Fitting a minibinder to an ASCH domain protein

How can a small protein grip a surface where exposed aromatic rings lie among arginines, lysines, histidines and acidic side chains? It has to cover the nonpolar groups while leaving each charge with a partner or with access to water. That is the problem posed by this site on an ASCH domain-containing protein from Alphaproteobacteria, and the binder here is an 82-residue minibinder. All the structures and outcomes described are predictions from a model, and none has been checked by experiment.

Target sequence: MLTIDMLRTAPALSIRQPWAELLISGRKDIEVRAWTDRYRGPLWIHTGTKIDDLASSRFGQGTLFTGGLIGIAELYDIRLLTRHLFHAWHSRHLDFSPFPFDKELYGWIFSKMVRLEQPCSAKGALGLYKPDLSNVPPNALEELLREWR

Starting binder sequence: QHHRFSPAERRQAEDEDDADDRRGGAENNRNFSDASFRQQALRYARDAREAGISPEDFQSYLRAIRELLSPEDFAEFLAALQ

The predicted pose of the binder on its target:
């Protein structure tokens, strides 16, 4: 059961656009990273100020919010991606990069995503971090919980 | 260059060059022009075939590529893929 206290303590992950939008909209549900973590549970989705413009055009993305929090997602699991899984799960991660043989890749698997009705400006950071929620109004948290159910 | 991870995450990450916020495959300075993307998709498809994914998963990949290329570029992709 997701609670207000859990939203206030949940870490954030910064994802460059359009990849953050593809995730929060449910078009992808696996984020690929070269690093892992032990955390599982609700995760604020943050997007930085930079946009991958060619990817945005390719995936037919219009105007995208940047520089803040766009929603919350349930981090269900993180799995080491074998070469086979990386290719078999392409429709979930949407990454067309070749599979590397010189580093490990991890699939961050999300089971549910809920968008903030209004995105909120916030600074990002690398890795998992405690987000600044000062621009997230209290009613936005209650709306997220309502949508979560 | 100010790539920072939490202490726990830094122990698992590669050097700062690998702290790509999109993730480790694509170099951000490389463009995804139609020609470059077609070559990347070809390399991906050949790698997927070598990885032995099911015909069903491979067809799903081909459908994804078709949606992201013009009909002309997709035809060239298929021809090169052989």
């Amino acid at each position: 059961m997701l609670t207000i206290d859990m939203l206030r303590t949940a870490p954030a992950l910064s994802i460059r656009q359009p990849w953050a939008e593809l995730l929060i909209s449910g078009r992808k549900d696996i984020e690929v990273r070269a690093w892992t973590d032990r955390y599982r549970g609700p995760l604020w989705i943050h997007t930085g100020t930079k946009i991958d413009d060619l990817a945005s055009s390719r995936f037919g993305q219009g105007t995208l919010f940047t520089g803040g929090l766009i929603g919350i997602a349930e981090l269900y699991d993180i799995r080491l991606l074998t070469r086979h899984l990386f290719h078999a799960w392409h429709s979930r991660h949407l990454d067309f990069s070749p599979f590397p043989f010189d580093k490990e890749l991890y699939g961050w698997i999300f089971s549910k995503m809920v968008r903030l009705e209004q995105p909120c400006s916030a600074k990002g950071a690398l890795g998992l971090y405690k987000p600044d929620l000062s621009n997230v109004p209290p009613n936005a948290l209650e709306e997220l919980l309502r949508e979560w159910r | 260059q100010h790539h920072r991870f939490s202490p726990a995450e830094r122990r698992q990450a590669e050097d700062e060059d690998d702290a790509d916020d999109r993730r480790g495959g694509a170099e951000n300075n490389r463009n995804f022009s139609d020609a470059s993307f077609r070559q990347q998709a070809l390399r991906y498809a050949r790698d997927a075939r070598e990885a032995g994914i099911s015909p069903e998963d491979f067809q799903s990949y081909l459908r994804a590529i078709r949606e992201l290329l013009s009909p002309e570029d997709f035809a060239e992709f298929l021809a090169a893929l052989q």

Each design is built on the best one so far, called the incumbent, and is compared with it. Residues belong to the binder unless identified as the target's.

Design 1. Problem: What does p.Phe37Glu + p.Gln40Ala, both in helix 2, do to predicted binding? Solution: It is reduced. In the incumbent, Phe37 lies against target Arg58 and Phe96, and Gln40 also meets that phenylalanine. The variant cannot be placed reliably. Glutamate could in principle pair with the arginine, but losing a ring and shortening its neighbour probably uncovers the aromatic patch.

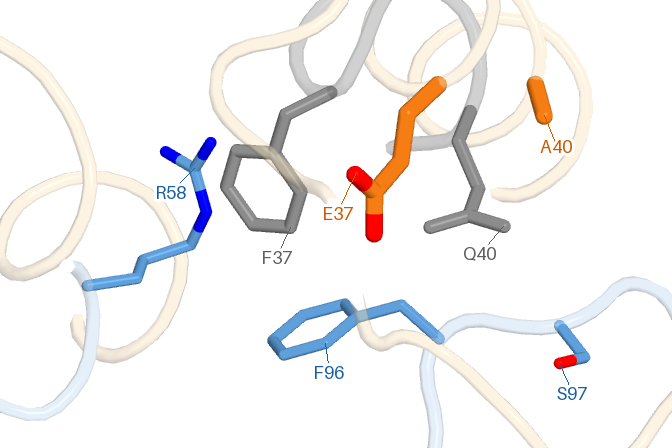
Close-up of p.Phe37Glu + p.Gln40Ala laid onto the earlier pose, with old side chains gray, new ones orange, and target Arg58, Phe96 and Ser97 blue. Each close-up shows one of several predicted models, with close polar atoms joined by dashes; the discussion ignores those that don't recur across predictions.

Design 2. Problem: How does the loop change p.Leu69Ala fare? Solution: It is inferior by the score. Leu69 has no lasting contact with the target, and the variant's placement is uncertain, so contacts do not explain the result. The leucine may support the binder's own fold.

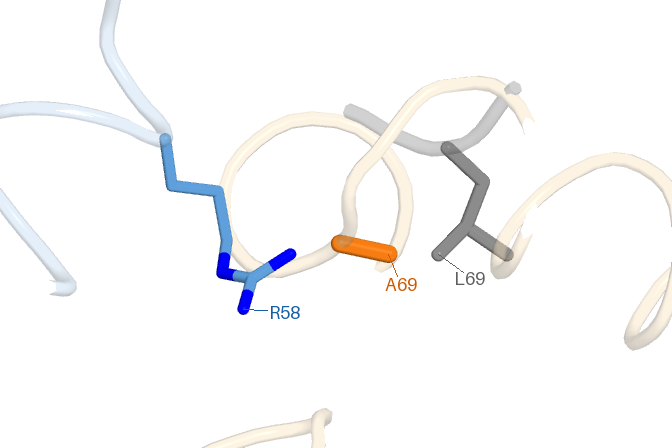
The change p.Leu69Ala, overlaid on the earlier pose, with target Arg58.

Design 3. Problem: What follows from p.Asp21Val + p.Leu68Met, in a loop and helix 3? Solution: Predicted binding is essentially unchanged, and the incumbent stays. Position 21 trades a backbone hydrogen bond to target Arg33 for packing against target Leu126. Met68 keeps leucine's contacts with target Phe59 and Phe96 but loses target Arg58. Elsewhere, Glu16 gains a salt bridge to target Arg16, while Arg23 stops resting against target Asp95. Gains and losses may roughly cancel.

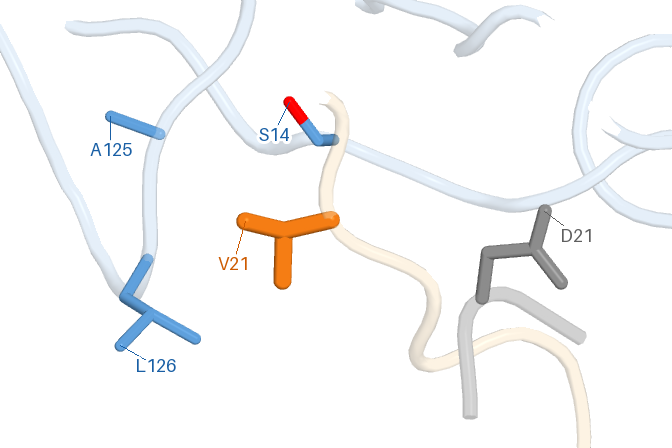
The change p.Asp21Val with target Ser14, Ala125 and Leu126, the old binder laid onto the new pose.

Design 4. Problem: How does p.Arg4Ala + p.Asp21Gln + p.Ala48Tyr compare with the incumbent? Solution: By the score it is inferior. Of the two loop residues, Arg4 has no regular partner and Asp21 bonds through its backbone to target Arg33. Ala48, in helix 2, sits against target His87, where tyrosine might be too bulky. No dependable complex emerges to support that idea, and no change is isolated.

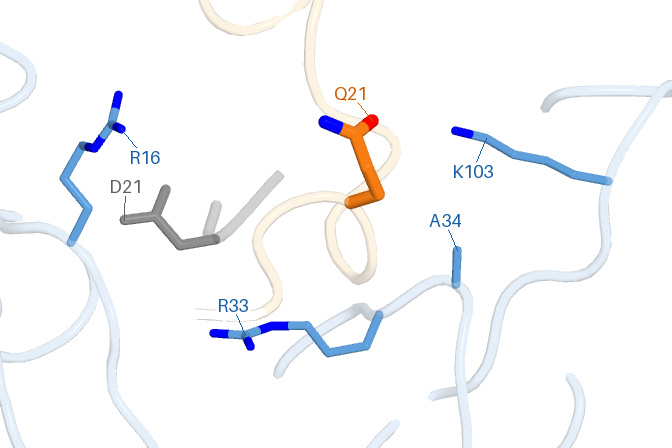
The change p.Asp21Gln, set on the earlier pose, with target Arg16, Arg33, Ala34 and Lys103.

Design 5. Problem: What happens when helix 2 receives p.Phe37Tyr + p.Tyr44Arg? Solution: Predicted binding is reduced. Tyr44 nestles among target Phe86, His87, His90 and Phe96 and hydrogen bonds to the backbone of target Phe86. Arginine probably fills this ring-lined space poorly, though the hydroxyl added at position 37, beside target Arg58 and Phe96, could also matter. The new contacts are uncertain.

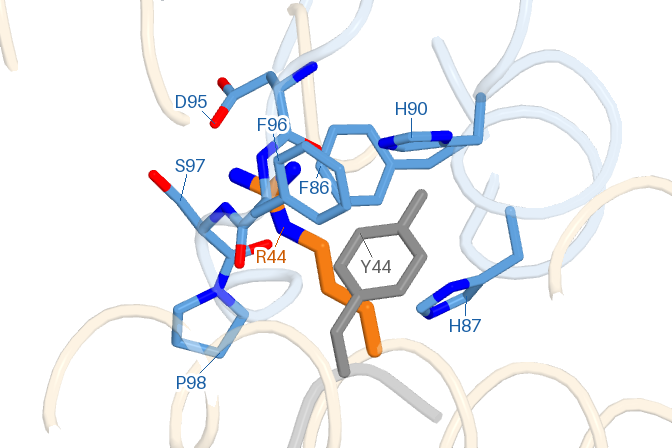
The change p.Tyr44Arg, overlaid on the earlier pose, among target Phe86, His87, His90 and Phe96.

Design 6. Problem: Where does p.Ile53Met + p.Leu68Tyr rank? Solution: It is inferior to the incumbent by the score. Loop residue Ile53 covers target His84, His87 and Ala88, while Leu68 meets target Arg58, Phe59 and Phe96. Compact aliphatic groups may fit these patches better than a flexible thioether or a large phenol, but the variant has no trustworthy placement.

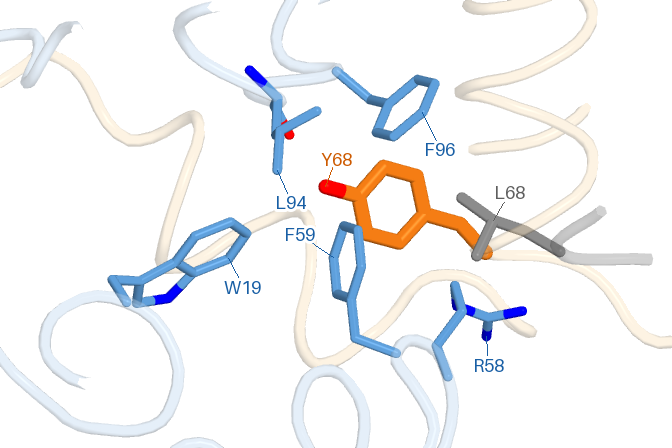
The change p.Leu68Tyr, set on the earlier pose, with target Arg58, Phe59 and Phe96.

Design 7. Problem: What is the effect of p.Asp21Pro + p.Phe37Leu + p.Glu50Asp? Solution: The trio reduces predicted binding. The complex is poorly defined, and each change offers a possible cause. Proline constrains a backbone that bonded to target Arg33, leucine removes the flat ring beside target Arg58 and Phe96, and aspartate shortens the helix 2 side chain that formed a salt bridge with target Arg83.

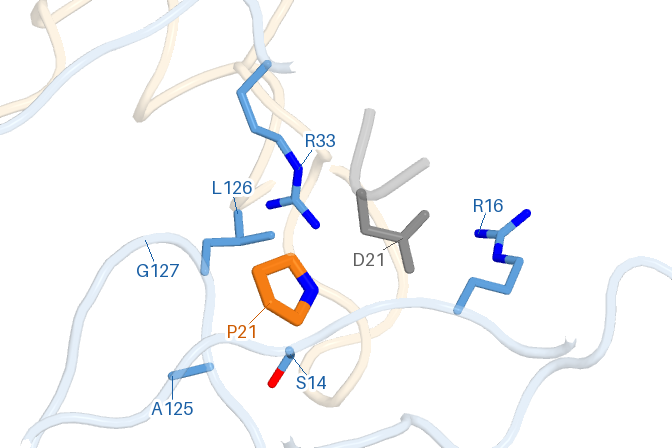
The change p.Asp21Pro, laid onto the earlier pose, with target Arg16, Arg33 and Leu126.

Design 8. Problem: How do two new phenylalanines, p.Tyr44Phe + p.Leu68Phe, perform? Solution: The design is inferior by the score. Position 44 keeps its ring but loses the hydroxyl that likely bonds to the backbone of target Phe86. Position 68 gains bulk beside target Phe59 and Phe96. Either could be costly, and the binder's position is too uncertain to tell.

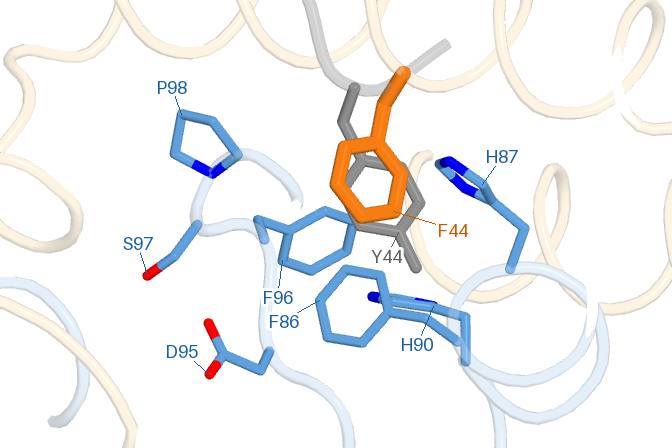
The change p.Tyr44Phe among target Phe86, His87, His90 and Phe96.

Design 9. Problem: What comes of p.Arg23Lys, which keeps a loop's positive charge? Solution: Predicted binding is improved, and this design becomes the incumbent. Arg23 touched target Val32 and formed a salt bridge with target Asp95, but sat near the positive target Lys28. Lys23 only grazes target Lys103. The binder shifts, and Arg22 is no longer close to target Arg16. Relief of charge repulsion plausibly outweighs the contacts given up.

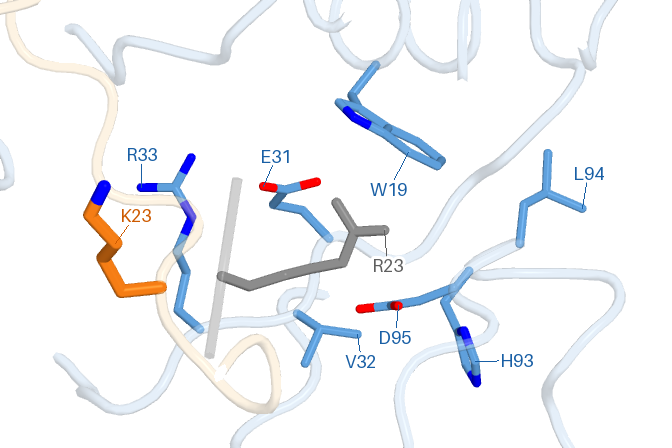
The change p.Arg23Lys with target Glu31, Val32, Arg33 and Asp95.

Design 10. Problem: How does p.Glu27Lys + p.Ala41Leu + p.Ile53Val fare? Solution: It is far inferior by the score. Neither Glu27, in a loop, nor Ala41, in helix 2, touches the target consistently, whereas valine trims the side chain lying against target His84, His87 and Ala88. Lost packing, internal crowding or added positive charge could each contribute, but no reliable arrangement is found.

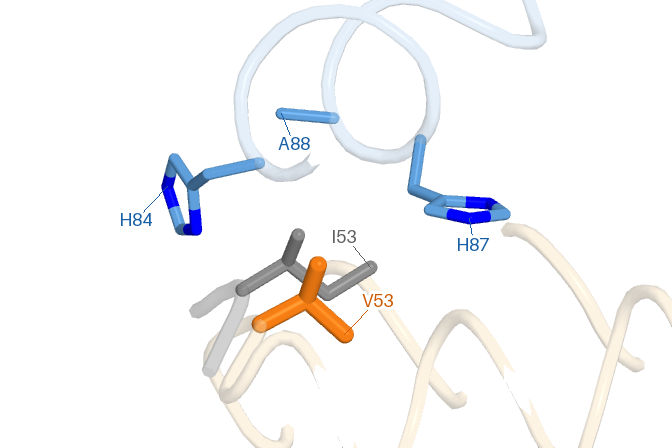
The change p.Ile53Val beside target His84, His87 and Ala88.

Design 11. Problem: What does p.Lys23Ile + p.Tyr44Leu + p.Ile53Tyr do? Solution: Predicted binding is greatly reduced. Lys23 has little contact to lose. Leucine at 44 offers neither ring nor hydroxyl to the pocket around target Phe86, and tyrosine at 53 may crowd target His84 and His87. These two are the likelier causes, although the variant's contacts cannot be established.

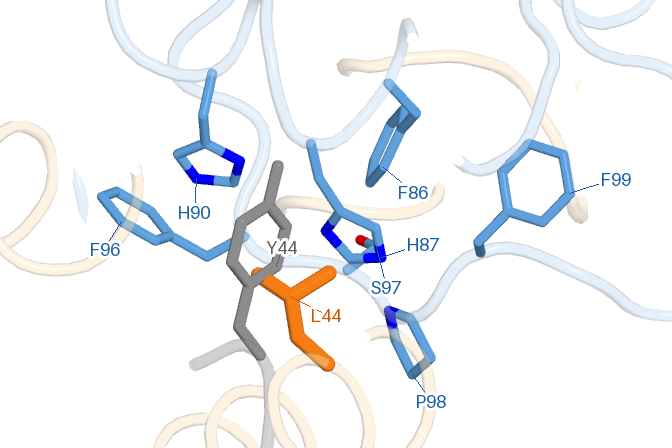
The change p.Tyr44Leu with target Phe86, His87, His90 and Phe96.

Design 12. Problem: Each change in p.Glu16Asp + p.Asp47Glu + p.Leu68Ile preserves chemical class; what is the result? Solution: By the score, the design is far inferior. Glu16 in helix 1 has no steady partner, and Asp47 in helix 2 now only brushes target Arg83 and His87. Leu68 is the most engaged, and a side chain branching nearer the backbone may fit target Phe59 and Phe96 less well. With three changes and no credible complex, that remains a guess.

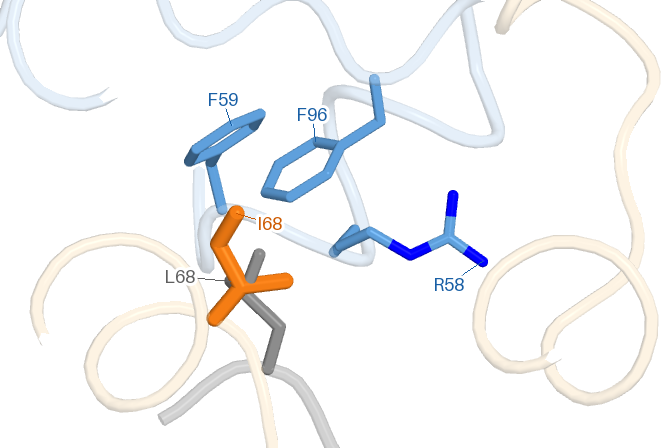
The change p.Leu68Ile beside target Arg58, Phe59 and Phe96.

Design 13. Problem: How does predicted binding respond to p.Ala19Ser + p.Phe37Glu + p.Gln40Lys? Solution: It is sharply reduced. Loop residue Ala19 rests against target Ala125 and Leu126, where serine adds polarity. The other changes put charges where Phe37 and Gln40 covered target Phe96. The new geometry is unresolved, but as in design 1, loss of that cover is a reasonable explanation.

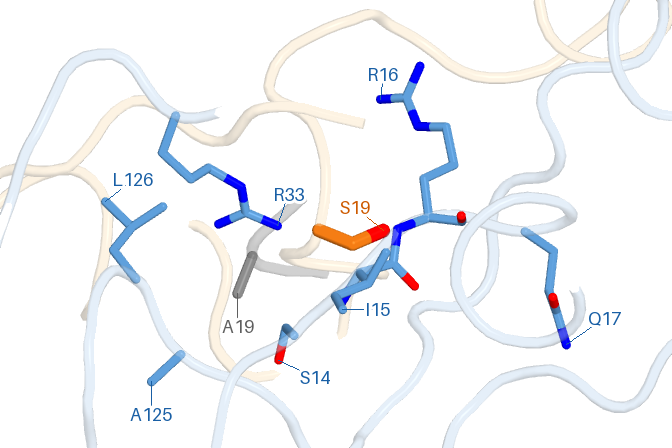
The change p.Ala19Ser, overlaid on the earlier pose, with target Ser14, Ala125 and Leu126.

Design 14. Problem: Where does p.Ala13Met + p.Arg22Ser + p.Lys23Asn rank? Solution: It is superior by the score and replaces the incumbent. In helix 1, Ala13 only skimmed target Gly124 and Leu126, whereas Met13 packs against that leucine in a shifted pose. Arg22 gives up the salt bridge it had by then formed with target Asp95, and neither Ser22 nor Asn23 holds a contact. Better nonpolar packing and less positive charge may both help, but their shares cannot be separated.

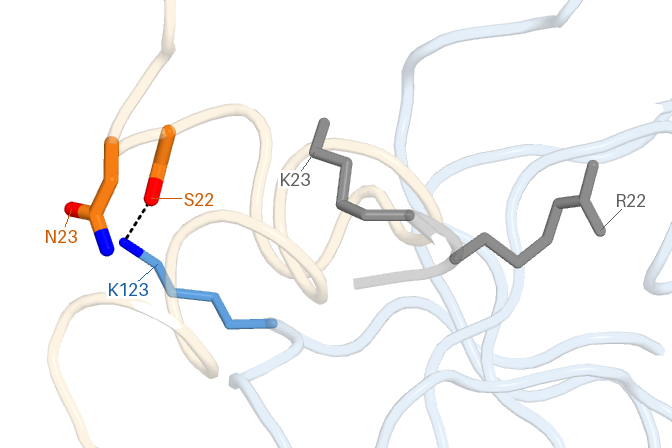
The changes p.Arg22Ser + p.Lys23Asn with target Lys123, the old binder laid onto the new pose.

Design 15. Problem: What follows from p.Asp34Leu + p.Glu50Ala + p.Leu68Phe? Solution: Predicted binding is much reduced. Asp34, in helix 2, has no stable contact in this incumbent, but alanine at 50 cannot keep the salt bridge to target Arg83. Phenylalanine at 68, also present in design 8, may crowd target Arg58, Phe59 and Phe96. The variant cannot be positioned with confidence, so the cause stays open.

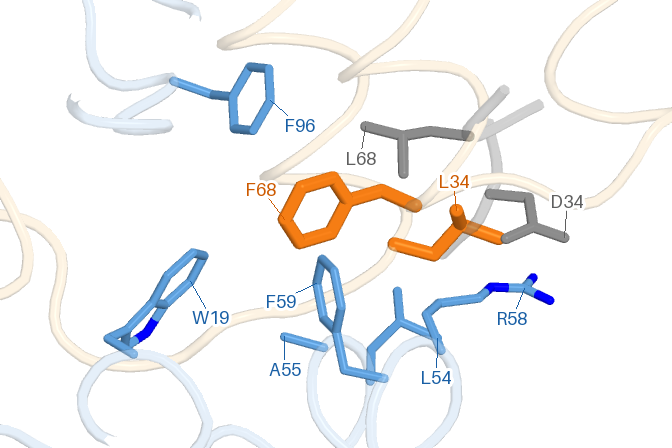
The changes p.Asp34Leu + p.Leu68Phe with target Leu54, Arg58, Phe59 and Phe96.

Design 16. Problem: What does p.Glu50Ser do alone? Solution: It gives a design that is inferior by the score. The salt bridge to target Arg83 becomes a hydrogen bond, the binder shifts, and Ala19 loses its packing against target Leu126. This single change suggests that a short neutral hydroxyl cannot replace glutamate's reach and charge.

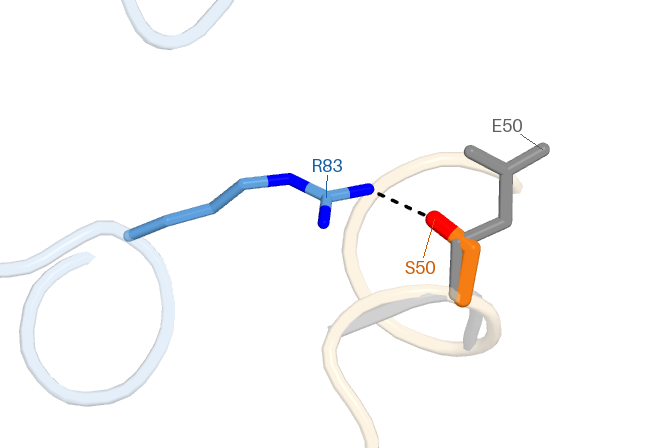
The change p.Glu50Ser beside target Arg83.

Design 17. Problem: How do two smaller loop residues, p.Ala19Gly + p.Phe32Val, perform? Solution: Predicted binding is greatly improved, making this the incumbent. Ala19 lay against target Ala125 and Leu126, while Gly19 lightly touches target Ser14, Gly124 and Ala125. Position 32 exchanges packing against target Leu54 for a backbone hydrogen bond to target Arg58. As the pose shifts, Arg30 settles against target Trp19 and forms a salt bridge with target Glu31, despite nearing target Lys28. Together, the smaller residues may let the loop seat itself better.

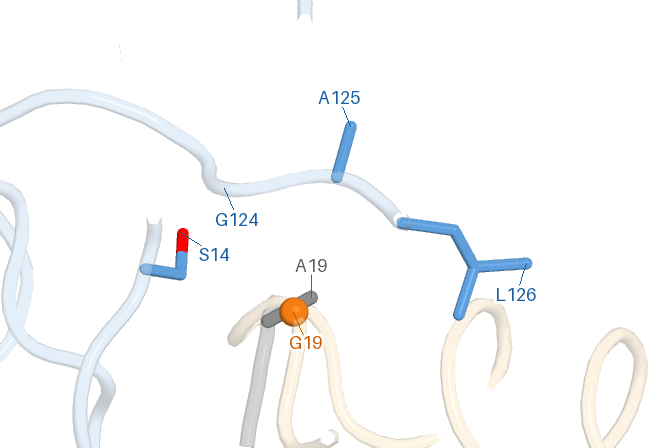
The change p.Ala19Gly with target Ser14, Gly124, Ala125 and Leu126.

Design 18. Problem: What happens when the same loop receives p.Gly24Leu + p.Arg30Glu + p.Asn31Asp? Solution: The result is far inferior by the score. Leu24 loses glycine's faint contact with target Arg33, and Glu30 keeps none of arginine's contacts with target Trp19, Glu31 and Asp95. Asn31 hydrogen bonded to the backbone of target Asp53, Leu54 and Ala55, whereas Asp31 merely brushes that leucine. Val32, Ser33 and Asp34 lose their bonds to target Arg58, though Asp47 gains a salt bridge to target Arg83. The target's acidic groups probably repel the new carboxylates and dislodge the loop.

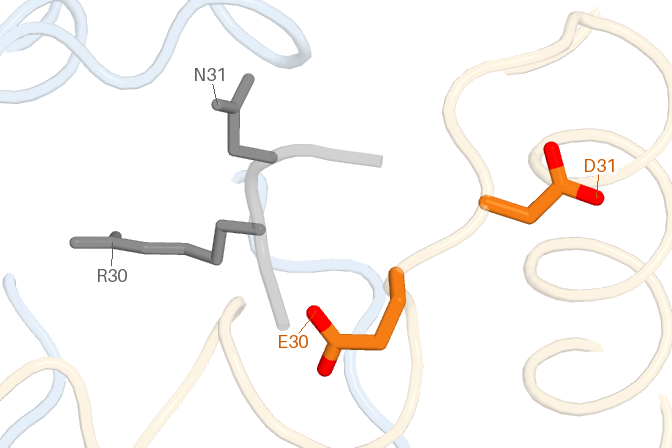
The changes p.Arg30Glu + p.Asn31Asp, the old binder laid onto the new pose, with no target residue near enough to draw.

The best overall is design 17, which is far superior to the start by the score and has a confidently predicted interface. Relative to the start it carries p.Ala13Met + p.Ala19Gly + p.Arg22Ser + p.Arg23Asn + p.Phe32Val.

Final binder sequence: QHHRFSPAERRQMEDEDDGDDSNGGAENNRNVSDASFRQQALRYARDAREAGISPEDFQSYLRAIRELLSPEDFAEFLAALQ

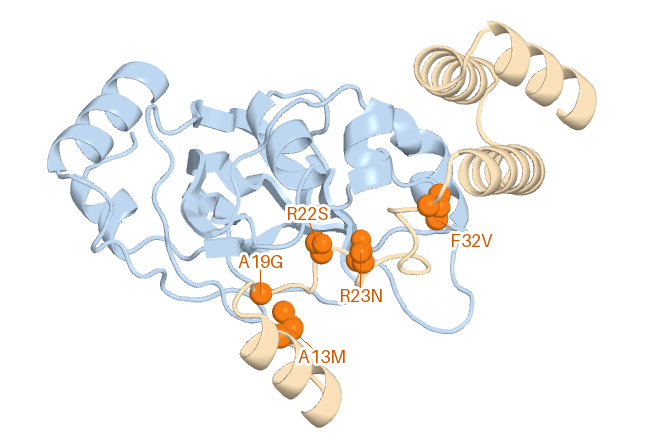
The whole final complex, with the target pale blue, the binder pale orange and side chains that differ from the start as orange spheres.

For this target, the predictions favor a closely fitted, largely nonpolar core. Phe37, Gln40, Tyr44, Tyr61, Ile65 and Leu68 surround target Phe96, while Ala48 and Ile53 lie against target His87. The preferred side chains are phenylalanine at 37, a ring with a hydroxyl at 44, a small residue at 48, isoleucine at 53 and leucine at 68, where methionine may be tolerated. These preferences are inferred from combined changes. At the edge, a single change supports glutamate at 50, opposite target Arg83.

Beyond the core, they favor methionine at 13 against target Leu126, neutral polar residues at 22 and 23, and glycine at 19 together with valine at 32. In that setting Arg30 reaches target Trp19 and Glu31, the amide of Asn31 bonds to the target's backbone, and residues 32 to 34 hold target Arg58. They disfavor designs that put charges into the aromatic core, add bulk at 48, 53 or 68, or place acids at 30 and 31. A loop's salt bridge is not necessarily worth keeping, particularly when it brings like charges together.